Substitutions in a minibinder against a YgiT-type zinc finger protein

The target is a YgiT-type zinc finger protein from Peptococcaceae, possibly a single domain of it.

Target sequence: MTEGELLLLHTKAAREERGISAVIRQAVAEYQPMTPEPEHCMQCDEDENGIEREPELMVPIWHDDERTLDVNGVKHTITITGIPAQKCPRCGDVTFSLDLMCEIEKAELRMVNHFMRYNKEWPEKISIEELSRLMDK

Starting binder sequence: QILKYKDAKSVTEFAELVVEDFKDIPADKVKLSVKDGDREMKIELKRNSDGTLKIARQSSNYFNLIV

Backbone model:
């Protein structure tokens, strides 16, 4: 955060007679992300002979990702919904932010601990928003 | 090299291993492929403006969570 951005944050917080952390929390909750620039597919940039070709342009999507969790040797299948991704219309490859995947892994660990500790049934689907609430507990 | 990545037990551990191996690469953007038998993951590394390296994206979900 630049010094100028910090001045603006304090100005807005003072106008609302609130702390800056309250303003930040509200801003995160209300922010609607832009659709990113499409990326080129990493699977389609070479033909079967290894010769370079024009790769397909991927399509930004909100992806529902089916995952398998192995908890003490017991496999659970759960779909995480609302993951930002890009999908290749030619080959179907889906690409993800690795930083986000690492954060989702942390959330999955928190979710596993929660369900194990409270002996709860495992859901078939869970959204990023639901995972976010689990991380805050 | 490939055995090191094959032994990674989580996406977080994998990310740390790849970033460490390529931290000094002189390019701002690198694509690479990691293969283990029939499994393949393609990844893209990008250098931030502060000079730090991150993995920008990966194809396909290679890792399951094991607890």
């Amino acid at each position: 955060m630049t010094e100028g951005e910090l001045l603006l944050l304090h100005t807005k917080a003072a106008r609302e007679e609130r702390g800056i952390s309250a303003v930040i929390r509200q801003a995160v909750a209300e922010y609607q992300p832009m659709t990113p620039e499409p990326e080129h597919c990493m699977q389609c940039d070479e033909d079967e002979n290894g010769i370079e070709r024009e790769p397909e342009l991927m399509v930004p999507i909100w992806h529902d990702d089916e995952r398998t969790l192995d908890v003490n040797g017991v496999k659970h299948t759960i779909t995480i919904t609302g993951i930002p991704a890009q999908k290749c219309p030619r080959c179907g490859d889906v690409t993800f932010s690795l930083d986000l995947m690492c954060e989702i892994e942390k959330a999955e660990l928190r979710m596993v601990n929660h369900f194990m500790r409270y002996n709860k049934e495992w859901p078939e689907k869970i959204s990023i928003e639901e995972l976010s609430r689990l991380m805050d507990k | 090299q490939i055995l090191k990545y094959k032994d990674a037990k989580s996406v977080t551990e994998f990310a740390e291993l790849v970033v460490e191996d390529f931290k000094d690469i002189p390019a701002d953007k690198v694509k690479l492929s990691v293969k283990d038998g029939d499994r393949e993951m393609k990844i893209e590394l990008k250098r931030n403006s502060d000079g730090t390296l991150k993995i920008a994206r990966q194809s396909s979900n290679y890792f399951n969570l094991i607890v």

All structures and outcomes here are computational predictions, not experimental measurements.

The first variant, A15H/K42R, underperforms the starting design in silico. Binder Ala15 originally rests against target Leu98, and binder Lys42 lies along target Met42 and Gln43. Histidine may be too bulky beside Leu98, but the variant cannot be placed reliably, and neither substitution is tested alone.

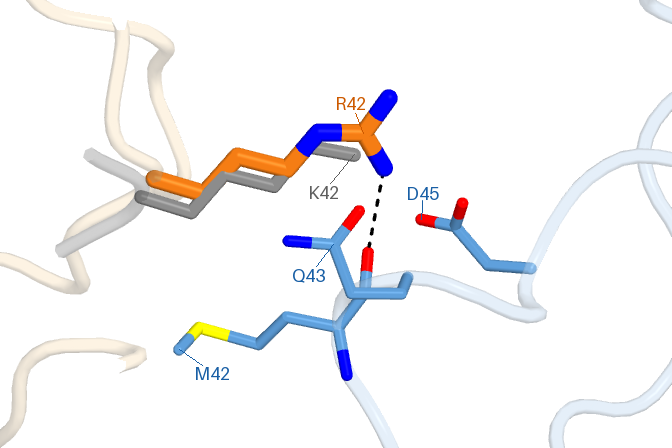
K42R near target Met42, Gln43 and Asp45, with the old side chain gray, the new one orange and target residues blue. The close-ups each come from a single predicted structure, whose polar contacts are dashed; the text goes by what most predictions agree on, which may be fewer bonds.

With V11L/L45V, predicted affinity rises, and this variant becomes the working design. In the binder's first helix, Val11 touches target Met101, Cys102 and Glu105; Leu11 keeps the Met101 contact and a backbone hydrogen bond to Glu105. Binder position 45 makes no lasting target contact in either form. The binder shifts, and its Leu53 now meets target Leu98 through both packing and a backbone hydrogen bond. This new seating may explain the gain, though it cannot be assigned to either substitution.

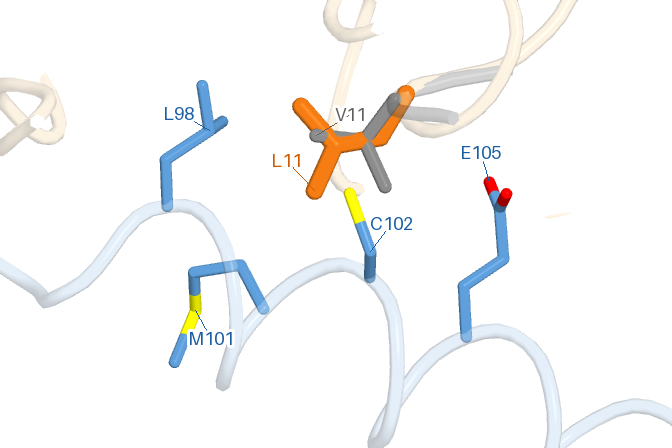
V11L with target Leu98, Met101, Cys102 and Glu105.

T12P/K31N/L53T is predicted to bind worse than the working design. Binder Thr12 hydrogen-bonds to target Glu105, whereas proline, lacking both a hydroxyl and a backbone NH, only touches target Cys102. Binder Asn31 trades lysine's salt bridge with target Asp45 for contact with Met42, and binder Thr53 loses hold of target Leu98 as the pose moves. Any of these losses could contribute.

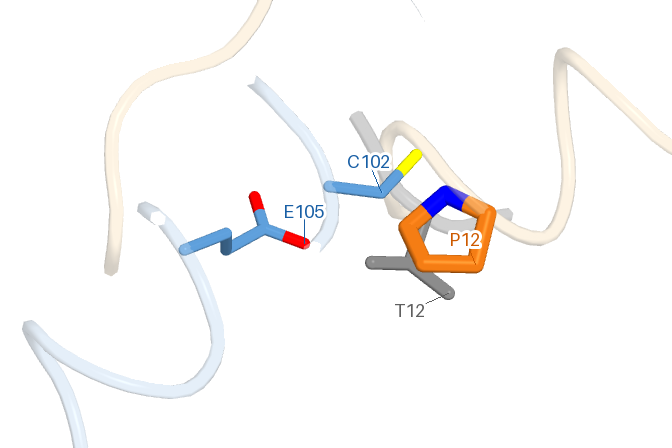
T12P with target Cys102 and Glu105.

Predicted affinity falls with K31E/Q58M. The charge reversal at binder position 31 removes the salt bridge to target Asp45. Binder Met58 reaches target Phe96, Leu98 and Met101, where glutamine only grazed Gln43 and Asp93, but the binder shifts and its Leu53 leaves Leu98. The new hydrophobic contacts apparently do not make up for what is lost.

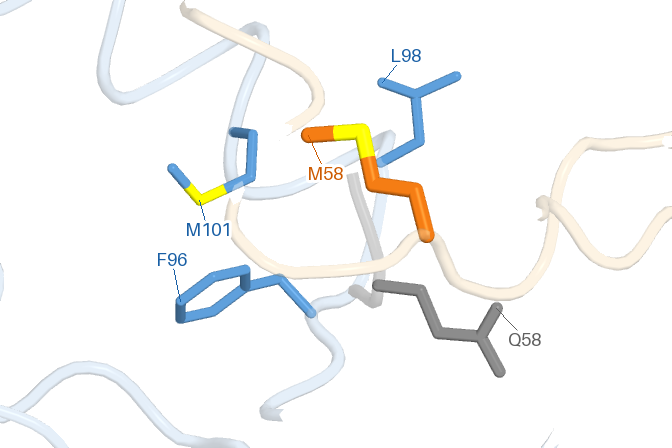
Q58M with target Phe96, Leu98 and Met101, the old binder laid onto the new pose.

K54G leaves predicted affinity about the same and is not kept. Lys54, on the binder's fourth strand, forms a salt bridge with target Glu39 and lies across Thr95, Phe96 and Ser97; glycine gives up nearly all of this. New contacts from binder Lys29, Lys46 and Asn48 to the target's Glu39–Met42 loop may compensate.

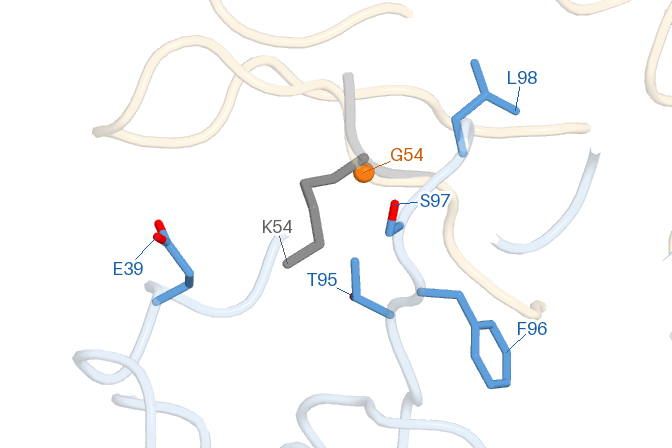
K54G with target Glu39, Thr95, Phe96, Ser97 and Leu98.

L11Q/E44D/I55F underperforms by a wide margin in silico, and no dependable pose emerges. In the working design, binder Leu11 contacts target Met101, binder Glu44 contacts target Met42, and binder Ile55 sits against target Phe96 and Leu98. A polar glutamine or a bulky phenylalanine could disrupt this hydrophobic packing, and aspartate has less reach than glutamate, but their effects cannot be separated.

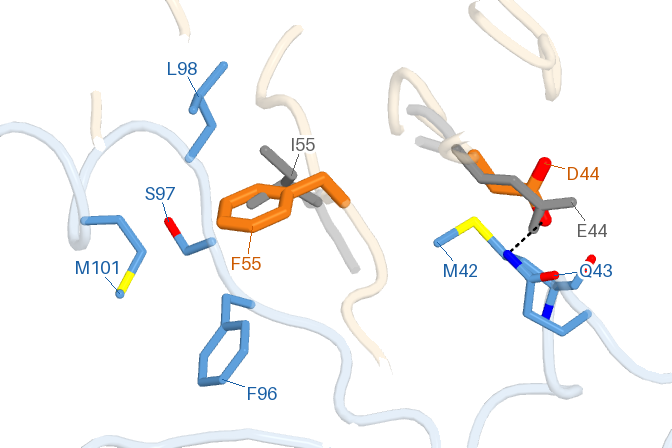
I55F and E44D with target Met42, Gln43, Phe96, Ser97, Leu98 and Met101.

V67T makes little difference to predicted affinity and is set aside. The binder's terminal Val67 forms backbone hydrogen bonds with target Asp70 and Asn72 and touches Val112. Threonine only brushes target Leu69 and Asp70, and the backbone bond from binder Leu65 to Asp70 also goes, suggesting that the tail's exact placement matters little.

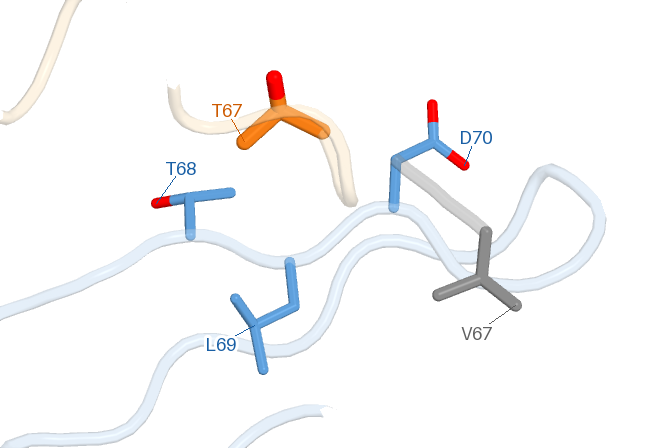
V67T with target Thr68, Leu69 and Asp70, the old binder laid onto the new pose.

The single substitution L11T is predicted to bind worse. Binder Thr11 retains leucine's contacts with target Met101 and Glu105 and even adds Cys102, but binder Lys54 loses target Phe96, and binder Arg57 loses contacts with target Asp65 and Glu66. A smaller, more polar side chain beside Met101 may seat the binder less well.

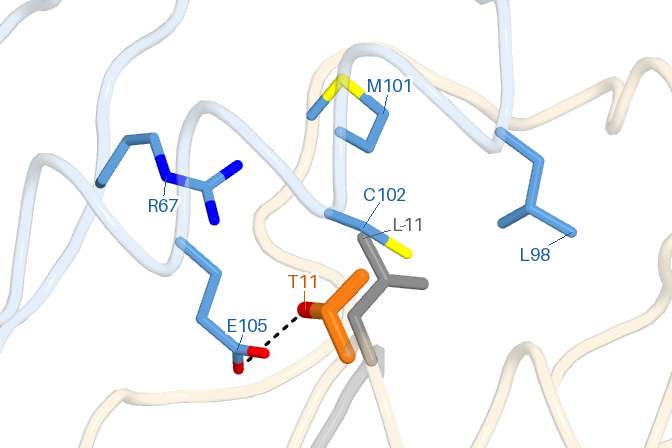
L11T with target Arg67, Leu98, Met101, Cys102 and Glu105.

Y62F performs on a par with the working design in silico and is not adopted. Tyr62, in the binder's second helix, has only slight contact with target Glu105, and phenylalanine has none that persists. The hydroxyl appears to contribute little.

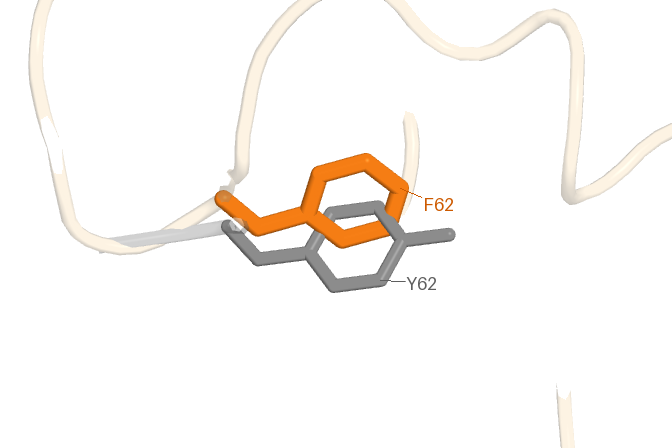
Y62F, with no target residue close enough to be drawn.

Predicted affinity holds roughly level with L53K/K54Q/I66R, so the working design stands. The pose shifts, taking binder positions 53 and 54 away from target Glu39 and the Thr95–Leu98 stretch. Binder Arg66 adds a salt bridge to target Asp70, which isoleucine merely touched, and binder Lys42 regains target Met42 and Gln43. These gains may offset the losses.

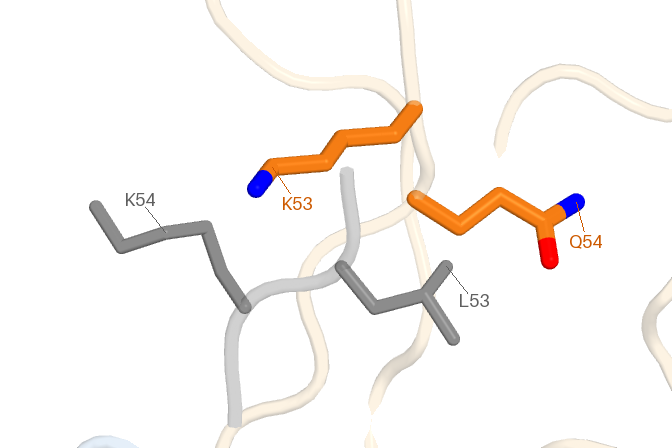
K54Q and L53K, the old binder laid onto the new pose, with no target residue close enough to be drawn.

S10N is predicted to bind about as well as the working design and is not retained. In the loop before the binder's first helix, asparagine makes fuller contact with target Glu105 than serine does, but gains no hydrogen bond to it.

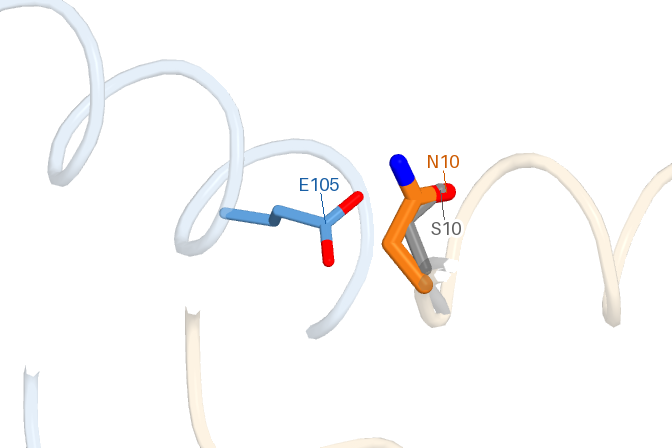
S10N with target Glu105.

For L53M/K54Y/A56E, predicted affinity falls. Binder positions 53 and 54 again leave the target, and the backbone bond between binder Ile55 and target Phe96 breaks. Similar losses were tolerated in L53K/K54Q/I66R, but here there is no Arg66 salt bridge, and binder Glu56 replaces a lightly contacting alanine with a negative charge near target Glu39. Repulsion is a plausible contributor.

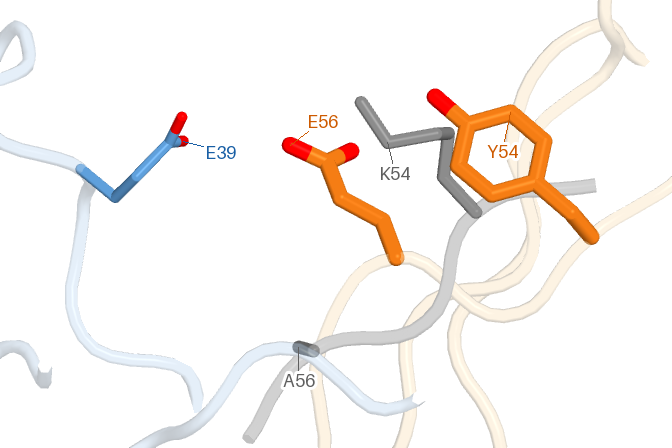
K54Y and A56E with target Glu39, the old binder laid onto the new pose.

A56P outperforms the working design in silico and takes its place. Binder Ala56 only skims target Met42 and Asp93–Thr95, whereas the proline ring settles against Met42. Binder Lys29 gains a hydrogen bond to the Met42 backbone, while binder Lys31 loses its salt bridge to target Asp45. Proline probably helps by adding nonpolar contact, and it may also stiffen the end of the fourth strand.

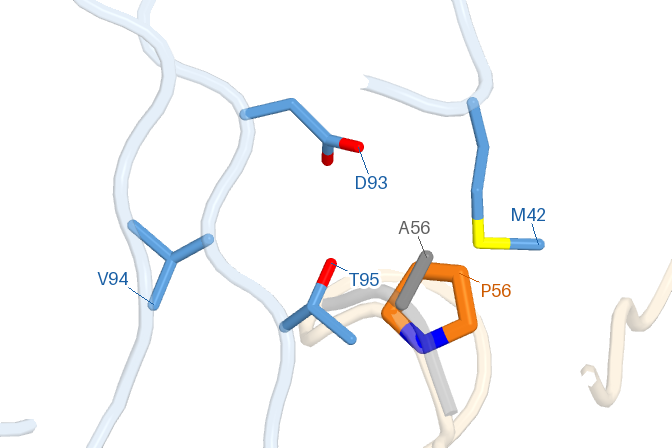
A56P with target Met42, Asp93, Val94 and Thr95.

Predicted affinity falls steeply with S10L/K29L/E44A, and the complex is no longer modelled with confidence. Binder Ser10 has little target contact to lose, but binder Lys29 and Glu44 both touch target Met42 and hydrogen-bond to its backbone and to Gln43, respectively. Leucine and alanine side chains cannot form those bonds, which may account for the drop, although a role for Leu10 is not excluded.

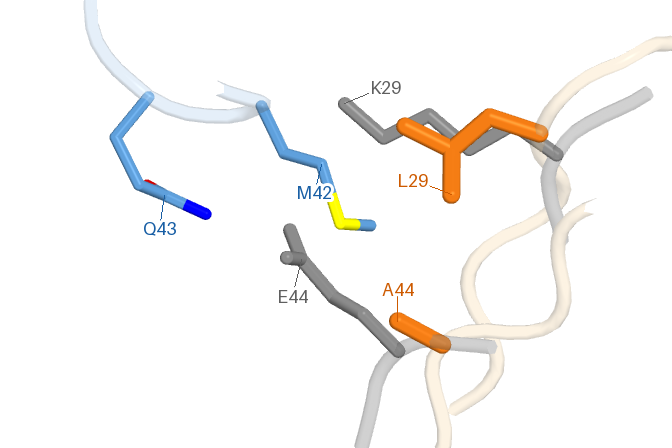
K29L and E44A with target Met42 and Gln43, the variant laid onto the earlier design's pose.

E44T/K54R/I66Q is predicted to bind better and becomes the working design. Binder Thr44 keeps the contact with target Met42, loses the Gln43 hydrogen bond and removes a negative charge near an acidic loop. Binder Arg54 gives up lysine's salt bridge to target Glu39 but extends across Gln86, Thr95 and Phe96, hydrogen-bonding to Thr95. Binder Gln66 touches target Asp70 as isoleucine did. The individual contributions remain unresolved.

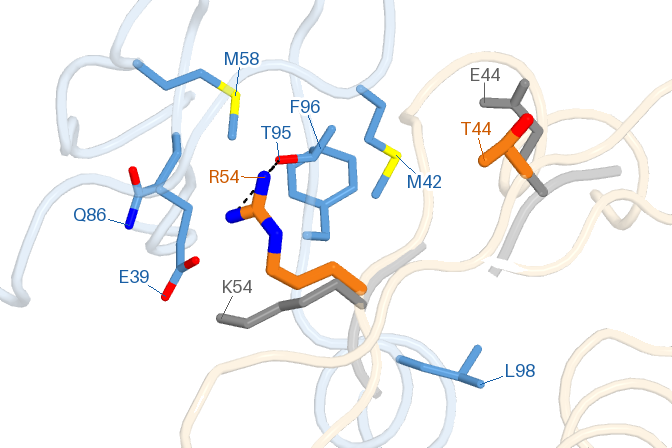
K54R and E44T with target Glu39, Met42, Met58, Gln86, Thr95, Phe96 and Leu98.

Predicted affinity rises with L32A, which is carried forward. Position 32, on the binder's second strand, has no stable target contact as either residue. Elsewhere, binder Asn48 and Ser49 engage target Glu39, and binder Ser60 hydrogen-bonds to target Arg67. The effect is presumably indirect, perhaps through a small adjustment of the binder's fold.

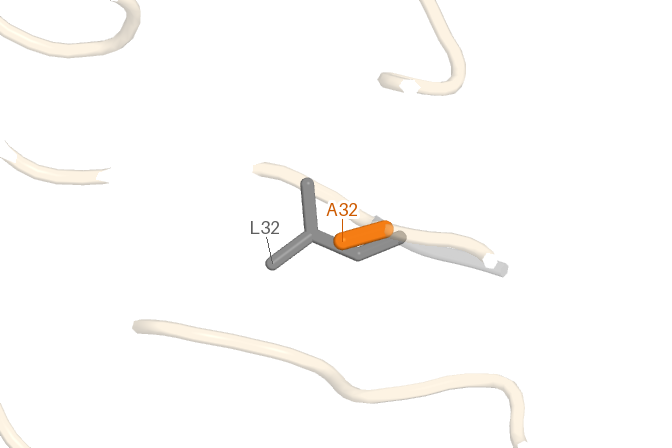
L32A, with no target residue close enough to be drawn.

N64S leaves predicted affinity essentially unchanged and is not taken up. Asn64, in the binder's tail, makes only glancing contact with target Arg67 and Thr68, and serine likewise just grazes Thr68, so little is gained or lost.

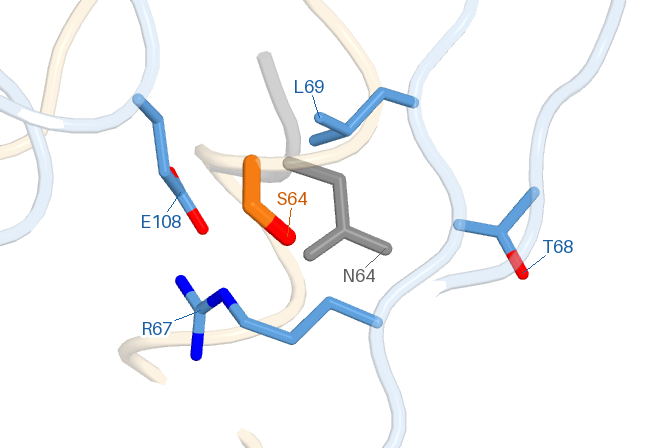
N64S with target Arg67, Thr68, Leu69 and Glu108.

The best design overall carries V11L/L32A/E44T/L45V/K54R/A56P/I66Q. It is predicted to bind far better than the starting design, and its interface is modelled with confidence.

Final binder sequence: QILKYKDAKSLTEFAELVVEDFKDIPADKVKASVKDGDREMKITVKRNSDGTLRIPRQSSNYFNLQV

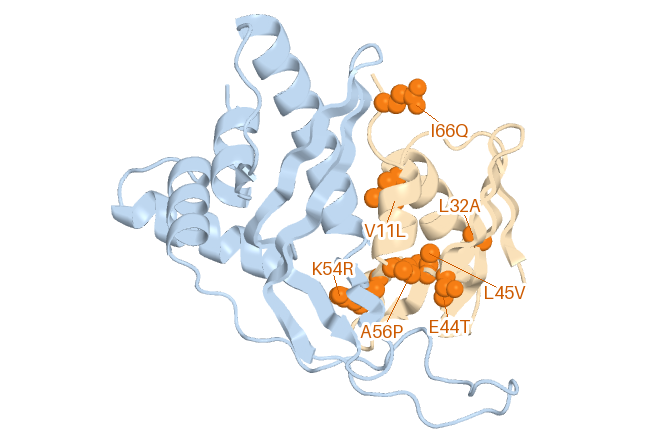
The final complex, with the target pale blue, the binder pale orange and side chains that differ from the start as orange spheres.

The predictions favor a binder that covers the target's hydrophobic Phe96, Leu98 and Met101 with aliphatic side chains, here Leu11, Ala15, Leu53 and Ile55, while its residues 53, 55 and 57 form backbone hydrogen bonds with target Leu98, Phe96 and Val94. At binder position 11, leucine is preferred to the smaller, polar threonine. Target Met42 is well served by compact neighbors, binder Pro56 and Thr44. Around these contacts, the favored design answers the target's acidic residues with basic or hydrogen-bonding side chains: Thr12 for Glu105, Lys29 for Asp45, Lys46 and Ser49 for Glu39, and Arg57 for Asp65. Binder Arg54 suits target Thr95, although that position and the tail tolerate change, and alanine is preferred to leucine at binder position 32.

The predictions caution against bulkier rings at binder positions 15 and 55, proline at 12, acidic residues at 31 and 56, and removing the polar groups at 29 and 44 together. Each of these warnings comes from variants with several substitutions, so they are less certain than the preferences isolated for Leu11, Ala32 and Pro56.